Designing a minibinder against DNA polymerase V

The starting design is an 88-residue minibinder that lays its first strand alongside a strand of DNA polymerase V from Gammaproteobacteria, with its second helix resting against a neighbouring target loop. All structures here, and every gain, loss or tie, are computational estimates rather than measurements.

Target sequence: MTLTQVLGRVRPSRIRVPFYACRVSAGFPSPADDFAEAALSLDELTEVRAPSTYLVRVGGDSMIERGIFNGDVLVVNRALDAVSGDVVIACIGGEFTVKEVSFRQGHPPMLVPANSKYQPIYLRDGEENDLFGVATYCLHKLRR

Starting design, the first baseline: SEEEKEREIREELQRLLRELAEAVKKGRRKEAYRVIRKIRELLDENAEHIPDVLYIQKPSGSALFLLVVVKFPNTPEPFFPLVEEGDR

The predicted pose of the binder on its target:
Amino acid sequence: MTLTQVLGRVRPSRIRVPFYACRVSAGFPSPADDFAEAALSLDELTEVRAPSTYLVRVGGDSMIERGIFNGDVLVVNRALDAVSGDVVIACIGGEFTVKEVSFRQGHPPMLVPANSKYQPIYLRDGEENDLFGVATYCLHKLRR
Amino acid sequence: SEEEKEREIREELQRLLRELAEAVKKGRRKEAYRVIRKIRELLDENAEHIPDVLYIQKPSGSALFLLVVVKFPNTPEPFFPLVEEGDR
């Protein structure tokens, strides 16, 4: 079993990624449109410079139906107010976990997995349960 | 040949990106995430042929967003598809 780990606060980076993208419309991007280069830092693209931003490594497979897999890195913003449908990091009994959050009036927040093998969890008062932050980006870089 | 393998991977990735764009256009969110999973599987299964991949998704928010940056060793240009739901 692989545990989800908060890796720490994000430090600024000067690394720039060539960004050859166009908006997908009714057709395929043309090569000419794809060649419109704009240099972006990863910090600007992922908004990681906000002072409340952390990196979290995903453990387990509870979110695979949202395209989030074991070993991925989430950019997590602790200053955002979570809304229903957000992917969040929560601390349950001293362990970090990644789930979709669902709020209903008059009920504690519910943590919903994106994998039918797992059951929802409620964030109950009086337990070691906290919402850590909202995942704003999911990053994966393949190793060679 | 290695060039032929790269072409096969690129063509399959392009096919999946077309499928993703169509699912997004039709508002078929579950289908879109299934295609995203297939894209991820293709990249992971062929990691030995694609030494540099950057995959970025926005897991929260109202619109689907996927950016994949792929550099094939024997192709001079990087491949940068972006799929974004809706007109903003």

Q: Does p.Arg40Val + p.Val83Asn weaken or strengthen the binder's predicted association with the target?

A: Weakens it greatly. In the baseline, binder Arg40, on the second helix, forms a salt bridge with target Asp72, hydrogen-bonds to His140 and lies against Phe69. Binder Val83, on the third strand, touches target Val24. The variant cannot be placed reliably, and either mutation could be responsible.

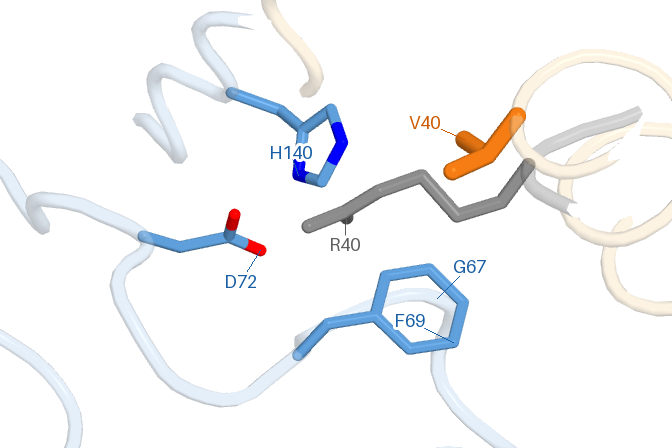
The p.Arg40Val site, with the old side chain gray, the new one orange, and target Gly67, Phe69, Asp72 and His140 blue. Only one of the repeated predictions is pictured each time, with dashes for its possible hydrogen bonds; the text follows the consensus of the predictions, so the two can differ.

Q: Weaker or stronger in the model: the binder with p.Ser62Arg?

A: Neither, so the baseline stays. This loop position makes no lasting target contact as serine or arginine. The binder shifts, its Phe80 gaining target Phe19 while its Arg18 leaves target Phe28.

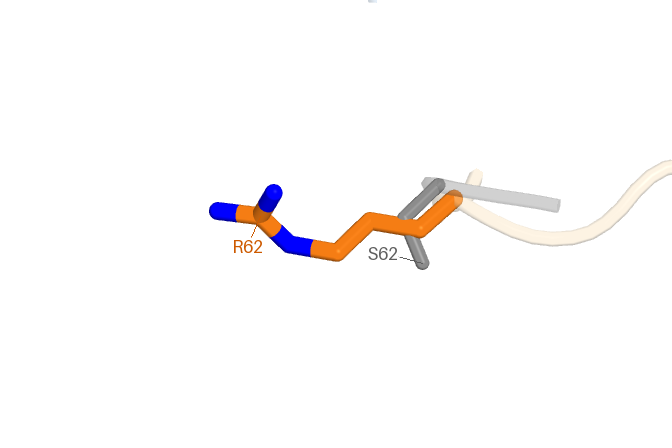
The p.Ser62Arg site, with no target residue near enough to draw.

Q: Which direction does predicted affinity move with p.Asp44Gly + p.Lys58Ala?

A: Sharply downward. Binder Asp44 only grazes target His140, while Lys58, on the binder's first strand, rests on target Tyr137. No dependable pose emerges. Alanine may give up that packing, and glycine may loosen the second helix.

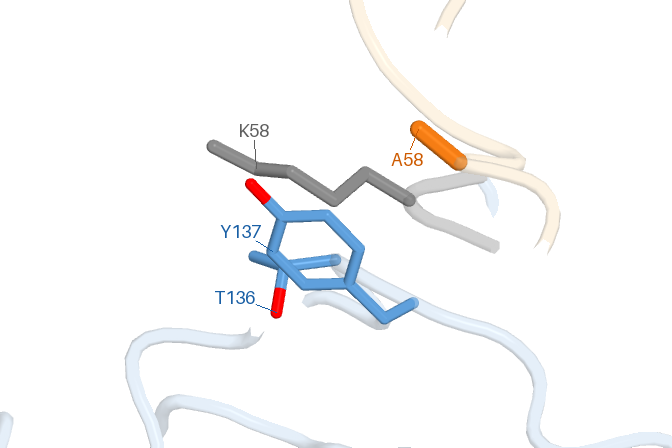
The p.Lys58Ala site beside target Thr136 and Tyr137.

Q: The p.Leu43Ala + p.Pro59Leu design and the baseline are predicted to bind about equally. True or false?

A: False; the variant is predicted to bind worse. Binder Leu43, on the second helix, has no steady partner, but the binder's loop residue Pro59 nestles among target Ile68, Val87 and Ala135 through Cys138. Leucine may fit this niche poorly, though the pose is uncertain and the alanine could also matter.

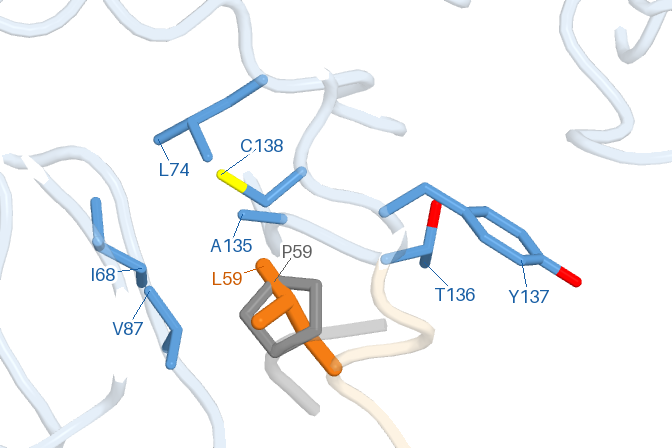
The p.Pro59Leu site among target Ile68, Val87 and Ala135 through Cys138.

Q: Is the p.Tyr33Lys design modelled as a stronger or weaker binder than the baseline?

A: Much weaker. Tyr33, on the binder's second helix, lies against target Arg66. The variant has no trustworthy pose, but replacing an aromatic ring with a positive charge beside an arginine plausibly trades packing for repulsion.

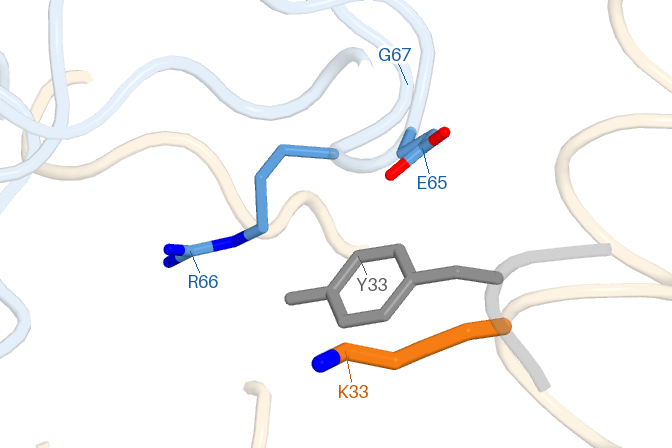
The p.Tyr33Lys variant laid onto the earlier pose, near target Glu65, Arg66 and Gly67.

Q: If the baseline acquires p.Glu22Tyr + p.Pro59Val, which way is binding expected to move?

A: Upward, most likely, and this design becomes the baseline. Binder Val59 keeps proline's contacts and adds a backbone hydrogen bond to target Thr136, using an amide hydrogen that proline lacks. Binder Ile56 loses its contact with target Tyr137, and binder Gln57 its bond to target Gly67. Position 22, on the first helix, has no steady contact before or after, so valine is the likelier contributor, though it is not tested alone.

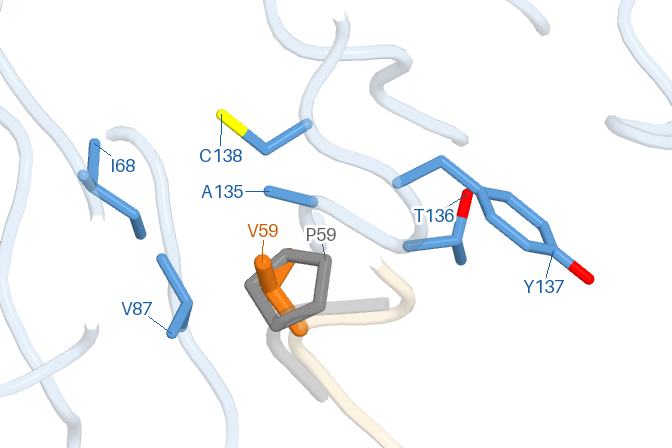
The p.Pro59Val site among target Ile68, Val87 and Ala135 through Cys138.

Q: Does p.Ser60Tyr weaken or strengthen the computed association?

A: Weakens it severely. The binder's loop residue Ser60 touches target Asp86 and hydrogen-bonds to the backbone of Val87 and Ala135. Tyrosine is probably too bulky to do the same, although no reliable pose confirms this.

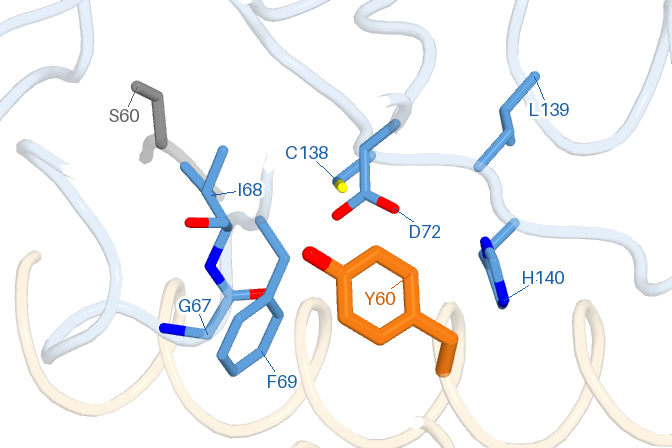
The p.Ser60Tyr variant laid onto the earlier pose, with target Gly67 through Phe69, Asp72 and Cys138 through His140.

Q: Weaker or stronger, as predicted: the binder with p.Leu54Ala + p.Leu67Glu?

A: Far weaker. Leu54, on the binder's first strand, brushes target Val17, Leu42 and His140; Leu67, on its second strand, meets target Phe19. Shrinking one leucine and charging the other may spoil a hydrophobic surface, but the variant's placement is unresolved.

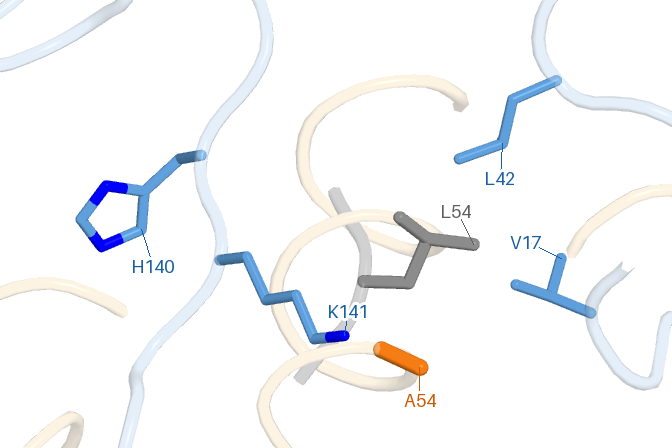
The p.Leu54Ala site laid onto the earlier pose, near target Val17, Leu42, His140 and Lys141.

Q: Which direction does computed affinity move with p.Arg37Ile + p.Lys58Arg?

A: Upward, and both mutations join the baseline. On the binder's second helix, Ile37 keeps the contact with target Phe69 and adds Glu65. Binder Arg58 rests on target Tyr137 as lysine does, and also hydrogen-bonds to it. Either the added packing or the new bond could explain the gain.

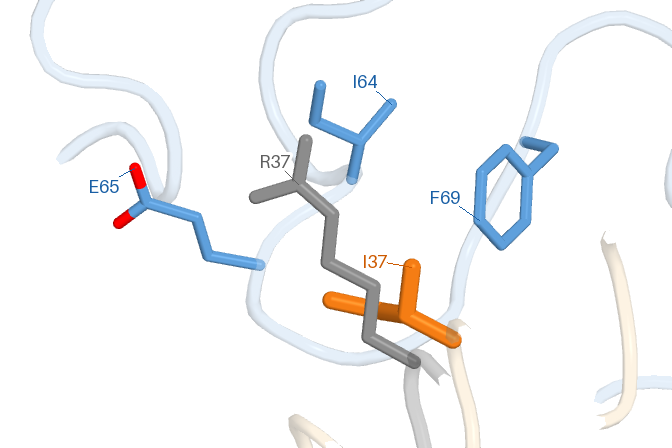
The p.Arg37Ile site beside target Ile64, Glu65 and Phe69.

Q: The p.Tyr33His + p.Gln57His design and the baseline bind about equally in the model. True or false?

A: False; its modelled binding is worse. Binder Tyr33 and Gln57 both hydrogen-bond to target Arg66, and neither histidine does, perhaps for lack of reach. His33 still touches that arginine, and His57 retains backbone pairing with target Cys138, but binder Val59 loses its Cys138 contact.

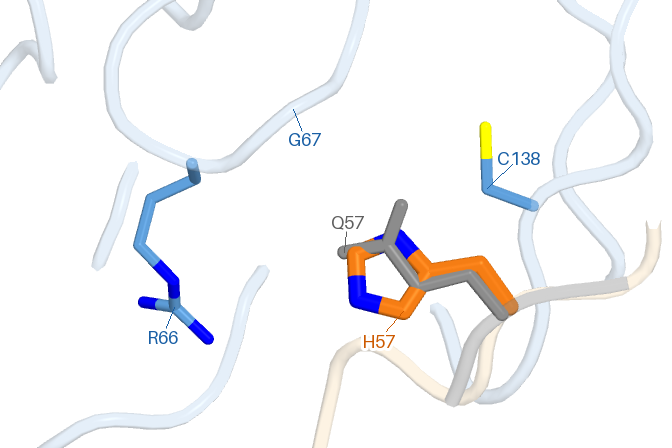
The p.Gln57His site beside target Arg66, Gly67 and Cys138.

Q: Is the p.Ile56Trp + p.Leu82Tyr design predicted to be a stronger or weaker binder than the baseline?

A: Weaker by a wide margin. Binder Ile56 sits against target Tyr137 and Leu139, whereas Leu82, on the binder's third strand, has no regular partner. Tryptophan may crowd the paired strands, but the pose is uncertain and the mutations are not separated.

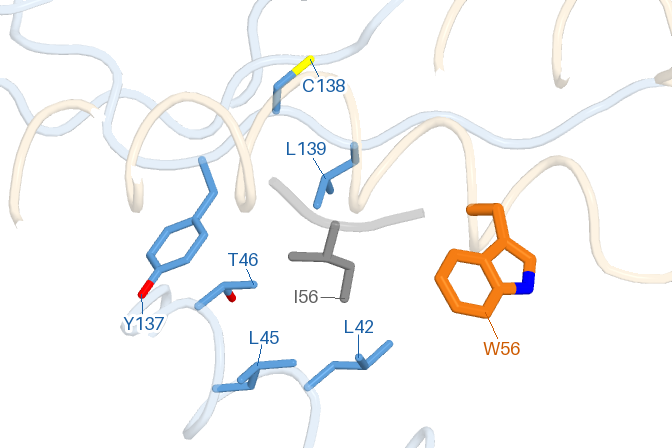
The p.Ile56Trp site laid onto the earlier pose, among target Leu42, Leu45, Tyr137 and Leu139.

Q: Suppose the baseline acquires p.Lys25Gln + p.Leu54His. Which way does predicted binding move?

A: Downward, most likely. On the binder's first helix, Gln25 skims target Gly27 as well as lysine's neighbour, target Ala26. Binder His54 keeps only the faint contact with target Leu42, suggesting that this site prefers a hydrophobic side chain. Binder Arg18 and Ile37 also lose target Phe28 and Glu65, respectively.

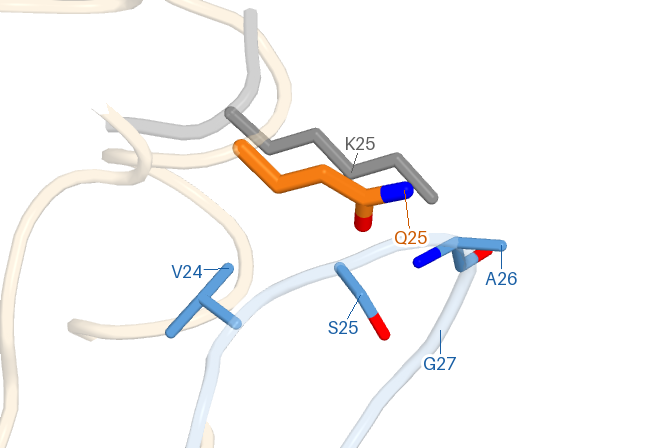
The p.Lys25Gln site beside target Val24 through Gly27.

Q: Does p.Val53Met weaken or strengthen the modelled association?

A: Does neither, and valine stays. This first-strand position exchanges target Leu142 for His140 as the binder shifts, and the contacts with target Phe28 and Glu65 again lapse. The longer side chain seems to relocate packing without improving it.

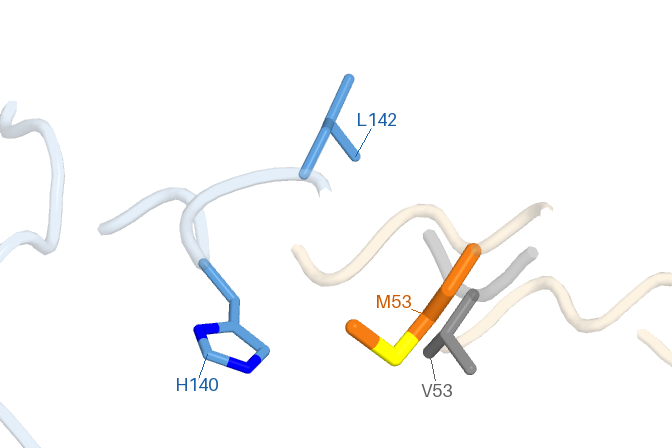
The p.Val53Met site beside target His140 and Leu142.

Q: Weaker or stronger by computation: the binder with p.Pro51Glu + p.Val53Gly?

A: Stronger, making this the baseline. Binder Gly53 replaces valine's packing against target Leu142 with a backbone hydrogen bond to it. Position 51 stays peripheral, grazing target Arg143 and Arg144 instead of Leu142 and Arg144. Binder Leu54 settles onto target Leu42, although binder Arg18 loses target Phe28 and binder Arg40 its bond to target His140. Together the mutations may let the strand pairing extend.

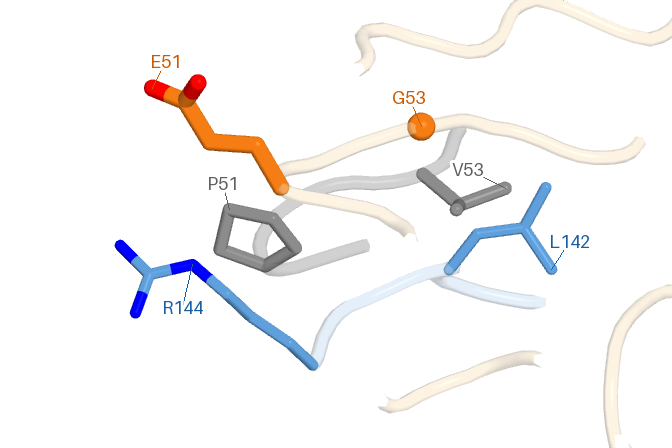
The p.Pro51Glu + p.Val53Gly sites beside target Leu142 and Arg144.

Q: Which direction does expected affinity move with p.Arg40Ile + p.Asp44Ser?

A: Downward. Binder Ile40 touches target Gly67 and Phe69 but cannot supply arginine's salt bridge to Asp72 or hydrogen bond to Gly67. Binder Ser44 loses aspartate's bond to target His140. These polar losses apparently outweigh a new contact between binder Phe80 and target Ala21.

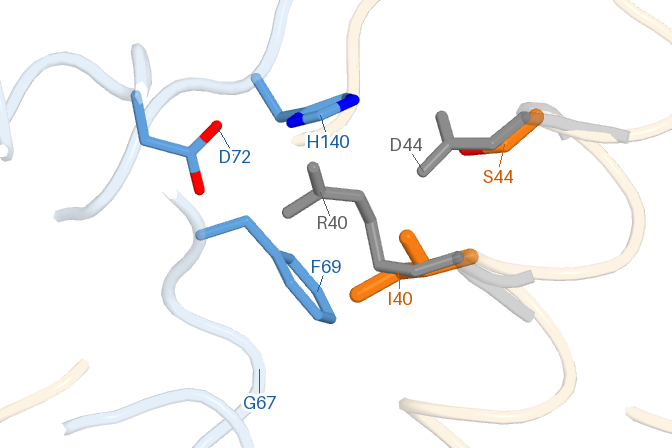
The p.Arg40Ile + p.Asp44Ser sites beside target Gly67, Phe69, Asp72 and His140.

Q: The p.Gln57Arg design and the baseline have about equal predicted affinity. True or false?

A: False; the variant is predicted to bind better and becomes the baseline. Binder Arg57 keeps the bonds to target Arg66 and Cys138 and restores one to the Gly67 backbone, plausibly because its long side chain carries several hydrogen-bond donors. Binder Arg40 regains its bond to target His140, and binder Arg29 forms a salt bridge with target Glu100, though close to the like-charged Arg66. Binder Ile37, Ile56 and Val59 lose target Glu65, Thr46 and Ile68, respectively.

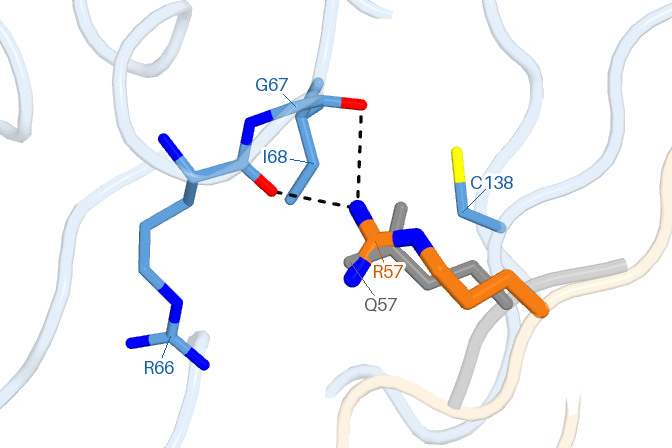
The p.Gln57Arg site beside target Arg66, Gly67, Ile68 and Cys138.

The best design overall carries p.Glu22Tyr + p.Arg37Ile + p.Pro51Glu + p.Val53Gly + p.Gln57Arg + p.Lys58Arg + p.Pro59Val. It is predicted to bind far better than the start, with a confidently modelled interface.

Final sequence: SEEEKEREIREELQRLLRELAYAVKKGRRKEAYRVIIKIRELLDENAEHIEDGLYIRRVSGSALFLLVVVKFPNTPEPFFPLVEEGDR

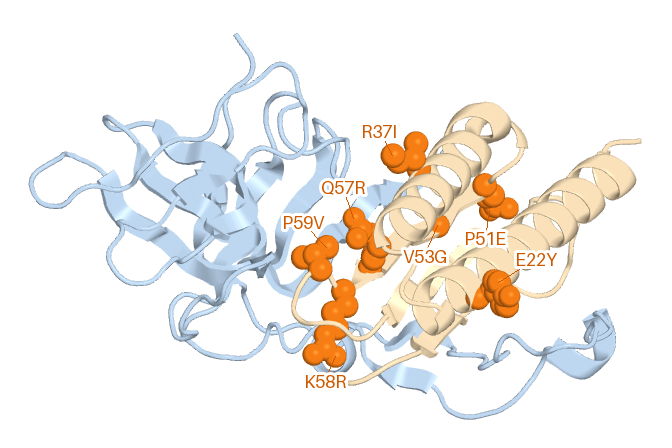
The whole final complex, with the target pale blue, the binder pale orange and side chains that differ from the start as orange spheres.

The predictions favor a binder whose backbone pairs with the target from Thr136 to Arg144. Along that edge of the binder they favor Gly53 alongside Glu51, aliphatic side chains at 54 and 56, arginines at 57 and 58, a compact residue with a free backbone amide at 59, and small, polar Ser60. Of the improvements, only Arg57 is tested alone.

On the binder's second helix, they favor Tyr33 against target Arg66, hydrophobic Ile37 against target Phe69, positive Arg40 opposite target Asp72, and Asp44 within bonding reach of target His140. They argue against lysine at binder position 33 and tyrosine at 60. Less certainly, since these come from paired mutations, they discourage removing the charge at 40, placing histidine at 33, 54 or 57, adding bulk at 56 or 59, and putting a charge in place of Leu67.